The starting design was an 83-residue minibinder that lay against its target mainly through its fourth helix, with some help from the third. The target was an aminoacyl-tRNA synthetase class I anticodon-binding domain-containing protein from unclassified Chloroflexota, possibly just one domain of it. All structures and outcomes here are model predictions, not experimental results.

Target sequence: MVAKGLDAKQSADVARKSYEILAALPELTHAAAEPPMRAYVESSGLSPNQVFGIVRVAVTGQKVSPPLFESMEIIGKEKVLRRLEKAAQMLEKM

Starting design: SENFEFTEKEIEIAIKRGKKLAKKYGVDFEEIVKQFKEEPPSPEFGLGIFLEILNSDDEELYDDNFRLQYLWFKKRKEERKKQ

Predicted complex (target, then binder):
């Protein structure tokens, strides 16, 4: 769950920020989610692998998955958000 | 998991859960296994990771992951038919 090149606190911050971005969307669709998440990646100075890797593990439980945004759309907004919050809480206890 | 060294019991559990989920979603479990062997979603996401997921303690999580893989393979198969 801790991303390569990040510590647990930094990884938790990624999970919480991802939560905030996705929670703000009226619907969690691939088209709605990808632009703001990629904007966050660029503004954060982190790599796509670092940010999306944290989100993928939080949401699917695995380091690898089908494409993340399609996976999140299938899983659904409520579950995605709940799992991101849980991941942040777990990382903060580390 | 670490190098995908599964016991016979772990394999049996994964198969049982996989078949139950396939029945739940109206899909062919043997076809899903075949697709993981021949054309996995990615080089890293092979049959070993699929079996590890099916051995998870978290039923909601392995149910969702099974559904993701089924829908992903279905989408890929339908896209091939349009070519």
């Amino acid at each position: 769950m801790v991303a390569k090149g990040l510590d647990a606190k930094q990884s938790a911050d990624v999970a919480r920020k991802s939560y905030e971005i996705l929670a703000a969307l009226p619907e969690l669709t691939h088209a709605a989610a990808e632009p703001p998440m990629r904007a966050y990646v660029e503004s954060s100075g982190l790599s796509p692998n670092q940010v999306f890797g944290i989100v993928r593990v939080a949401v699917t439980g695995q380091k690898v998955s089908p494409p993340l945004f399609e996976s999140m759309e299938i899983i659904g907004k409520e579950k995605v958000l709940r799992r991101l919050e849980k991941a942040a809480q777990m990382l903060e206890k580390m | 998991s670490e190098n995908f060294e599964f016991t016979e019991k772990e394999i049996e559990i994964a198969i049982k859960r996989g078949k139950k989920l396939a029945k739940k979603y109206g899909v062919d479990f043997e076809e899903i296994v075949k697709q993981f062997k021949e054309e996995p979603p990615s080089p890293e996401f092979g049959l070993g990771i699929f079996l590890e997921i099916l051995n998870s303690d978290d039923e909601e999580l392995y149910d969702d992951n099974f559904r993701l893989q089924y829908l992903w393979f279905k989408k890929r198969k339908e896209e091939r038919k349009k070519q």

Along helix 4, the binder's E60 and D64 formed salt bridges within a basic patch on the target (K79, R82, R83), while N65 and R67 hydrogen-bonded to the target backbone. Binder L68 rested against target S71, I74 and I75, and binder W72 covered the loop prolines P66 and P67. From helix 3, F45 and I53 reached the same target loop.

The first step changed the binder by L71->V, with no net effect on predicted binding. Valine touched target I74 just as leucine had, suggesting that a smaller hydrophobic side chain sufficed. The starting design remained the current lead.

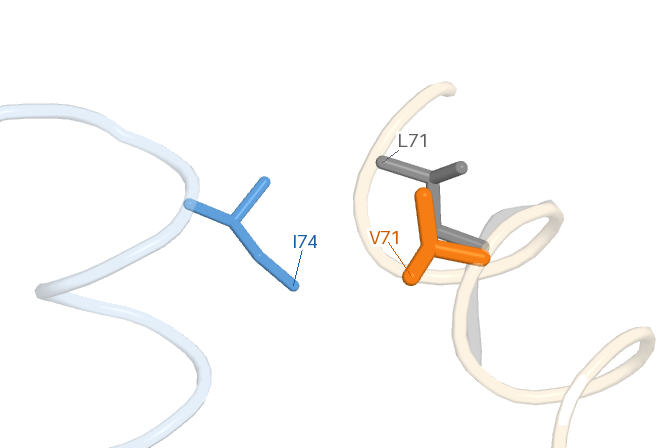
L71->V beside target I74, with the old side chain in gray, the new one in orange and target residues in blue. Each close-up shows one of several predicted models, with close polar atoms joined by dashes; the text goes by what most predictions agree on, which may be fewer bonds.

Predicted affinity for the L68->H variant went down, and it was dropped. Leucine had nestled against target S71, I74 and I75, whereas histidine could not be placed reliably. A flat, polar ring probably suited this largely aliphatic surface poorly.

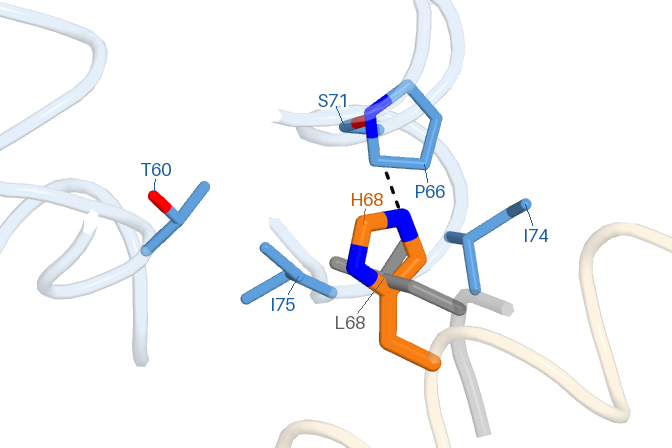
L68->H with target T60, P66, S71, I74 and I75.

When L68->I and Q69->H were introduced together, the computed verdict was improvement. Isoleucine kept leucine's partners and also reached target P66, which histidine touched as glutamine had. Binder D64 and R67 gained contact with target I75 and I74, respectively. This step could not divide the credit, and both mutations entered the current lead.

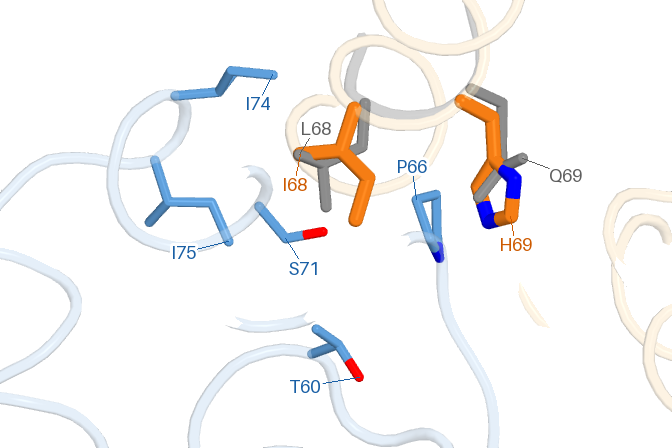
L68->I and Q69->H with target T60, P66, S71, I74 and I75.

The binder was next changed by R67->G, and a large impairment in predicted binding followed. Arginine, despite lying near the like-charged target K79, had leaned on I74 and hydrogen-bonded to its backbone. The glycine variant had no dependable placement and was discarded. Losing the side chain, and perhaps loosening the helix, could explain this.

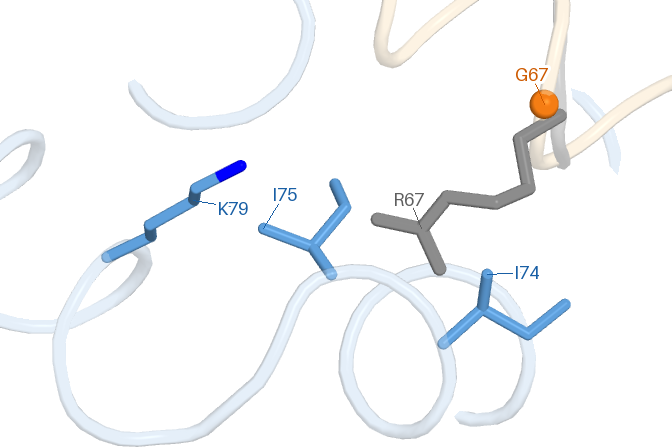
R67->G with target I74, I75 and K79.

For the variant carrying F45->E and N65->S, expected affinity fell sharply, so neither was kept. Phenylalanine had covered target V64 and S65, and asparagine had hydrogen-bonded to the backbone of target T60. The replacements' positions were uncertain. Either a charge beside valine or a serine too short for the bond might have been responsible.

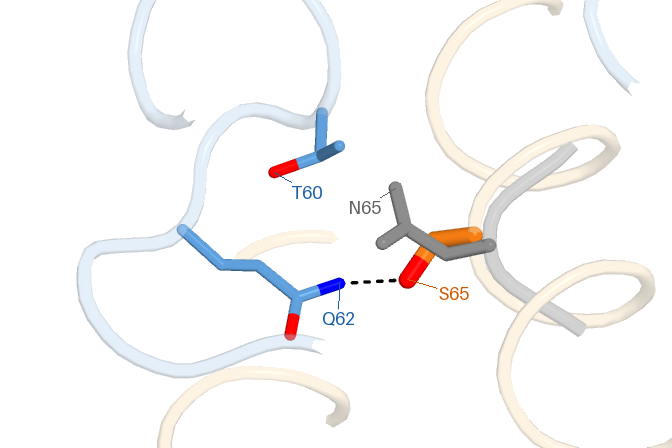
N65->S with target T60 and Q62.

With D64->Y, the modelled verdict was severe impairment, and the current lead stood. Aspartate had touched target I75 and formed salt bridges with K79 and R83. Tyrosine, which found no well-defined position, offered bulk where negative charge was apparently needed.

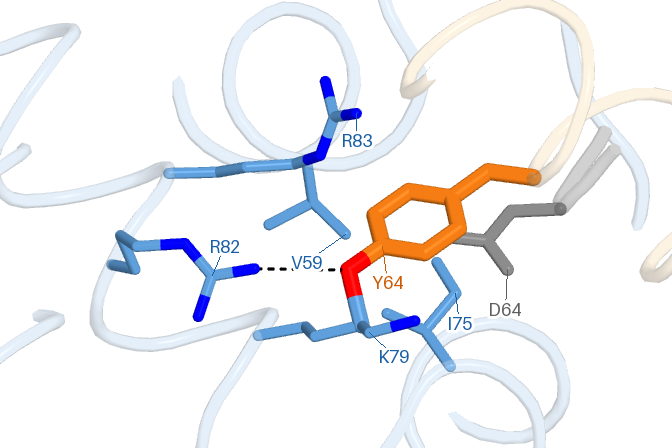
D64->Y with target V59, I75, K79, R82 and R83.

Changing the binder by W72->Y had essentially no effect on predicted binding. Both rings lay against target P66 and P67. Aromatic faces pair well with proline, and the smaller ring seemed adequate, though tryptophan was retained.

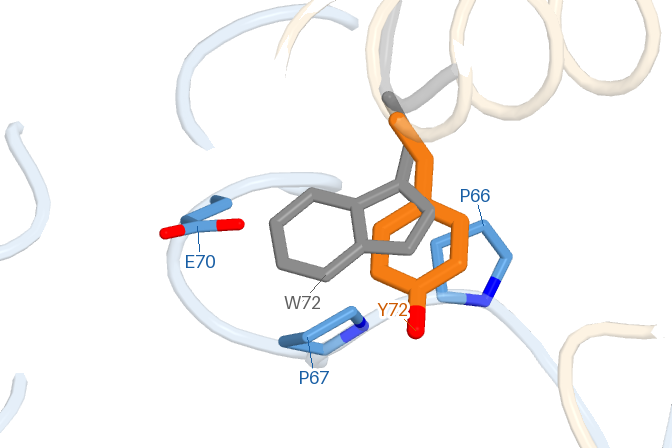
W72->Y with target P66, P67 and E70.

Computed affinity for the E60->Q variant declined, and glutamate stayed. It had rested against target K79 and formed salt bridges with R82 and R83, while glutamine's placement was unclear. Since the two are nearly the same size, the missing charge was the likely cause.

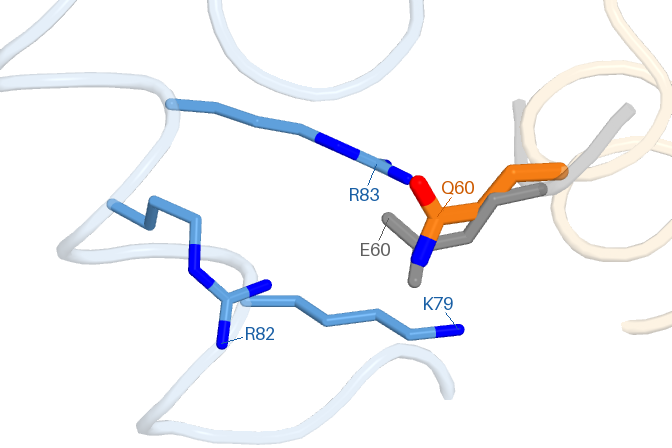
E60->Q with target K79, R82 and R83.

On introducing L61->E, the verdict for predicted binding was improvement, and this became the current lead. Glutamate touched target T60 as leucine had, so the contacts did not explain the gain. Extra negative charge near the basic patch may have helped, although no new salt bridge appeared.

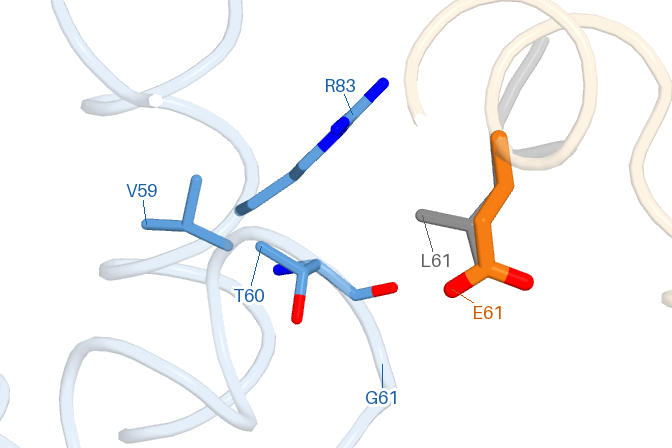
L61->E with target V59, T60, G61 and R83.

The binder was then changed by the reversion I68->L, which impaired modelled binding. Leucine met the same target residues, P66, S71, I74 and I75, and binder H69 gained contact with target S65, but binder R67 lost its hydrogen bond to the I74 backbone. With H69 held constant, this showed that isoleucine itself contributed, perhaps because its branching seated the helix better. I68 was kept.

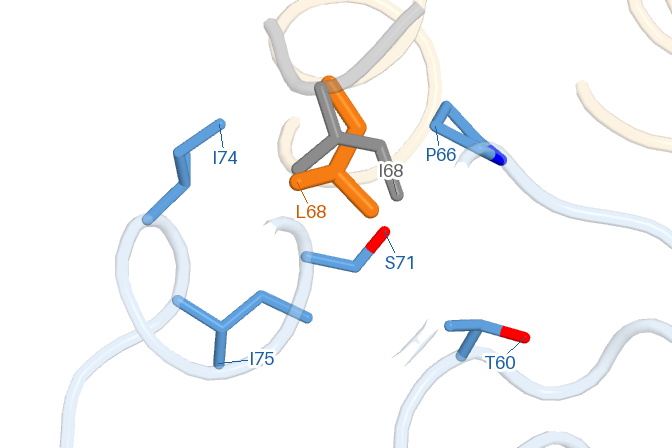
I68->L with target T60, P66, S71, I74 and I75.

Predicted affinity rose for the S56->Q variant. Serine, in the loop before helix 4, had made no lasting contact with the target. Glutamine lay against target Q62 and hydrogen-bonded to the backbone of T60, its longer reach presumably bridging the gap. It joined the current lead.

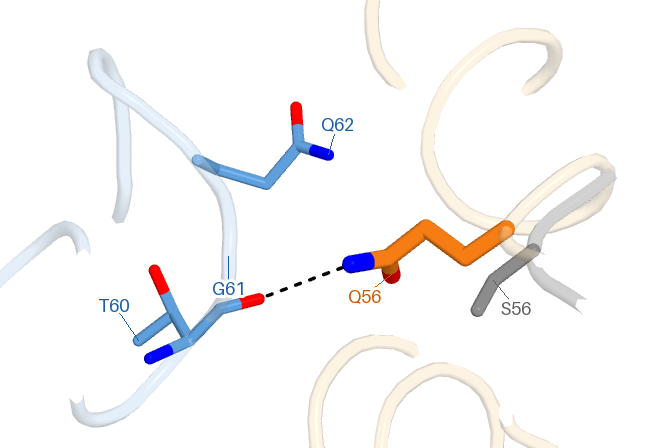
S56->Q with target T60, G61 and Q62.

When P40->Y was introduced, the computed verdict was a large improvement. Proline, in another binder loop, had not engaged the target consistently, whereas tyrosine settled against target V64. Binder F45 gave up contact with target S65 and P66, but the added cover over valine apparently outweighed that. The mutation was carried forward.

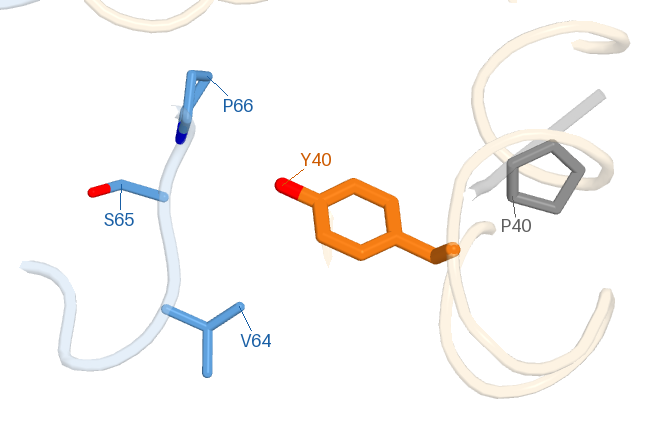
P40->Y with target V64, S65 and P66.

Changing the binder by D64->F and I68->L together greatly impaired predicted binding, and both were rejected. Phenylalanine touched target T60, I75, K79 and R83 but could not form aspartate's salt bridges, while leucine kept isoleucine's partners.

Elsewhere, binder E61 and K75 gained salt bridges to target R83 and E73, and binder W72 a hydrogen bond to E70. Binder Q56 lost its hydrogen bond, however, and binder E52 and E60 lost contact with target Q62 and K79. The earlier steps at positions 64 and 68 suggested that both mutations hurt.

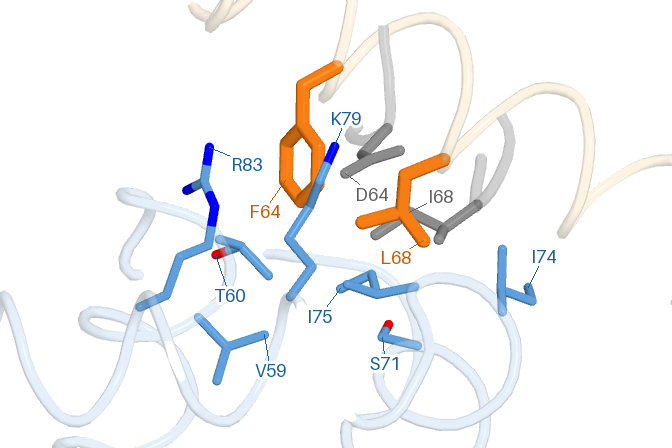
D64->F and I68->L with target V59, T60, S71, I74, I75, K79 and R83.

Expected affinity stayed about the same with I53->N and L71->I, and neither was adopted. Asparagine kept the contact with target Q62, isoleucine kept that with I74, and binder N65 drew against target T60. Both positions seemed tolerant, though opposing effects could have cancelled.

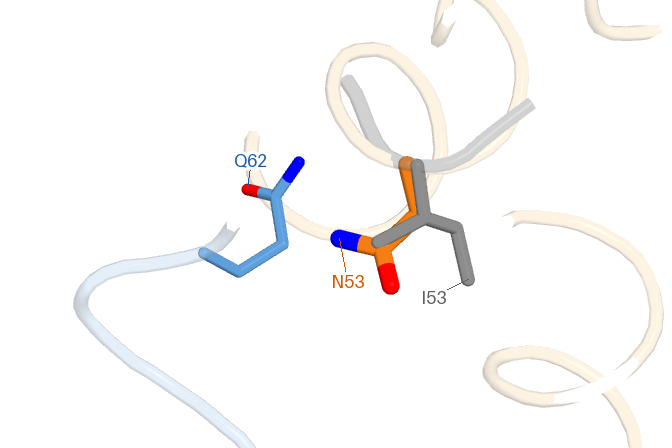
I53->N beside target Q62.

With Y40->E, the modelled verdict was impairment, so tyrosine remained. Glutamate did not hold the ring's contact with target V64 or find another. Like proline, it left that contact unmade, supporting the inference that covering the valine mattered.

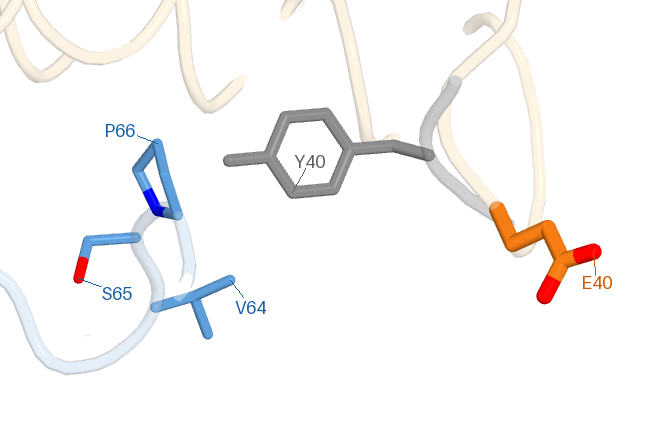
Y40->E with target V64, S65 and P66.

The binder was changed by F45->I and E60->R, and predicted binding suffered heavily. Isoleucine lost phenylalanine's hold on target V64. Arginine gave up the salt bridges to target R82 and R83 and set a positive charge near R82. Either could have done the damage, though the charge reversal fitted the loss seen with glutamine. The current lead was unchanged.

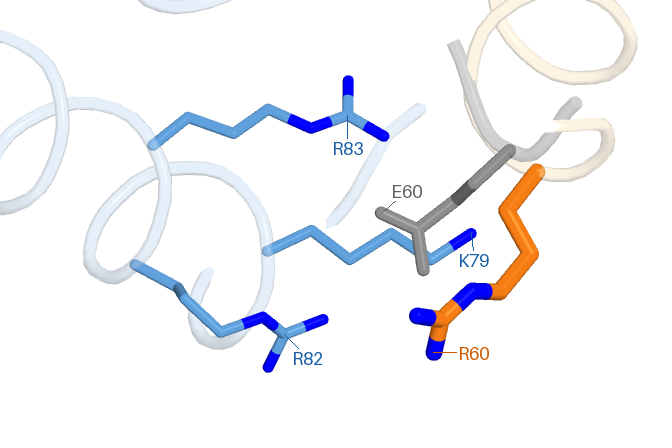
E60->R with target K79, R82 and R83.

Computed affinity for the K81->A variant held about level. Near the end of helix 4, neither lysine nor alanine made sustained contact with the target, which probably explained the indifference. Lysine was left in place.

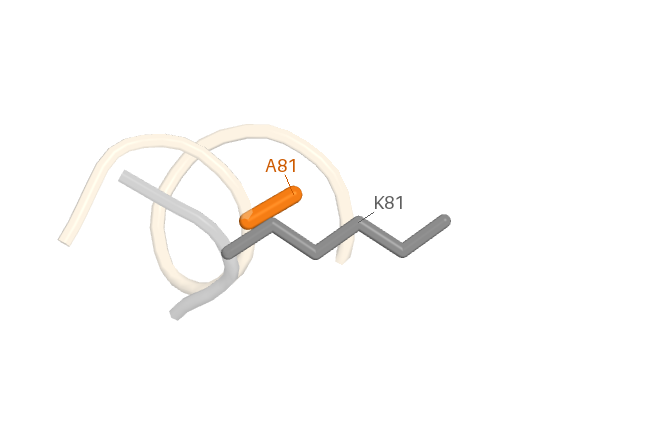
K81->A, with no target residue close enough to be drawn.

The best design overall was the lead established by P40->Y, which also carried S56->Q, L61->E, L68->I and Q69->H. It was predicted to bind far better than the start, with a confidently modelled interface.

Final design: SENFEFTEKEIEIAIKRGKKLAKKYGVDFEEIVKQFKEEYPSPEFGLGIFLEILNQDDEEEYDDNFRIHYLWFKKRKEERKKQ

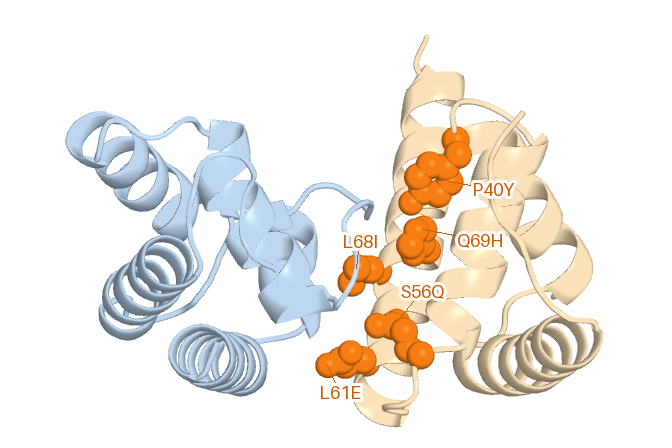
The whole final complex, with the target in pale blue, the binder in pale orange and side chains that differ from the start as orange spheres.

For this target, the predictions favored acidic residues at binder positions 60 and 64, facing target K79, R82 and R83, with another at 61. They favored isoleucine at 68 against target P66, S71, I74 and I75, and arginine at 67 to reach the I74 backbone. Along the target loop, they favored tyrosine at 40 over V64 and glutamine at 56 for the T60 backbone. Binder F45 and N65 looked worth keeping, though each was changed only alongside another mutation, and the value of H69 was never isolated.

Position 72 accepted either aromatic tried against the prolines, 71 accepted smaller or branched aliphatics, and 53 and 81 appeared forgiving. The predictions argued against removing or reversing the charge at 60, aromatic bulk at 64, glycine at 67, histidine or leucine at 68, and glutamate at 40.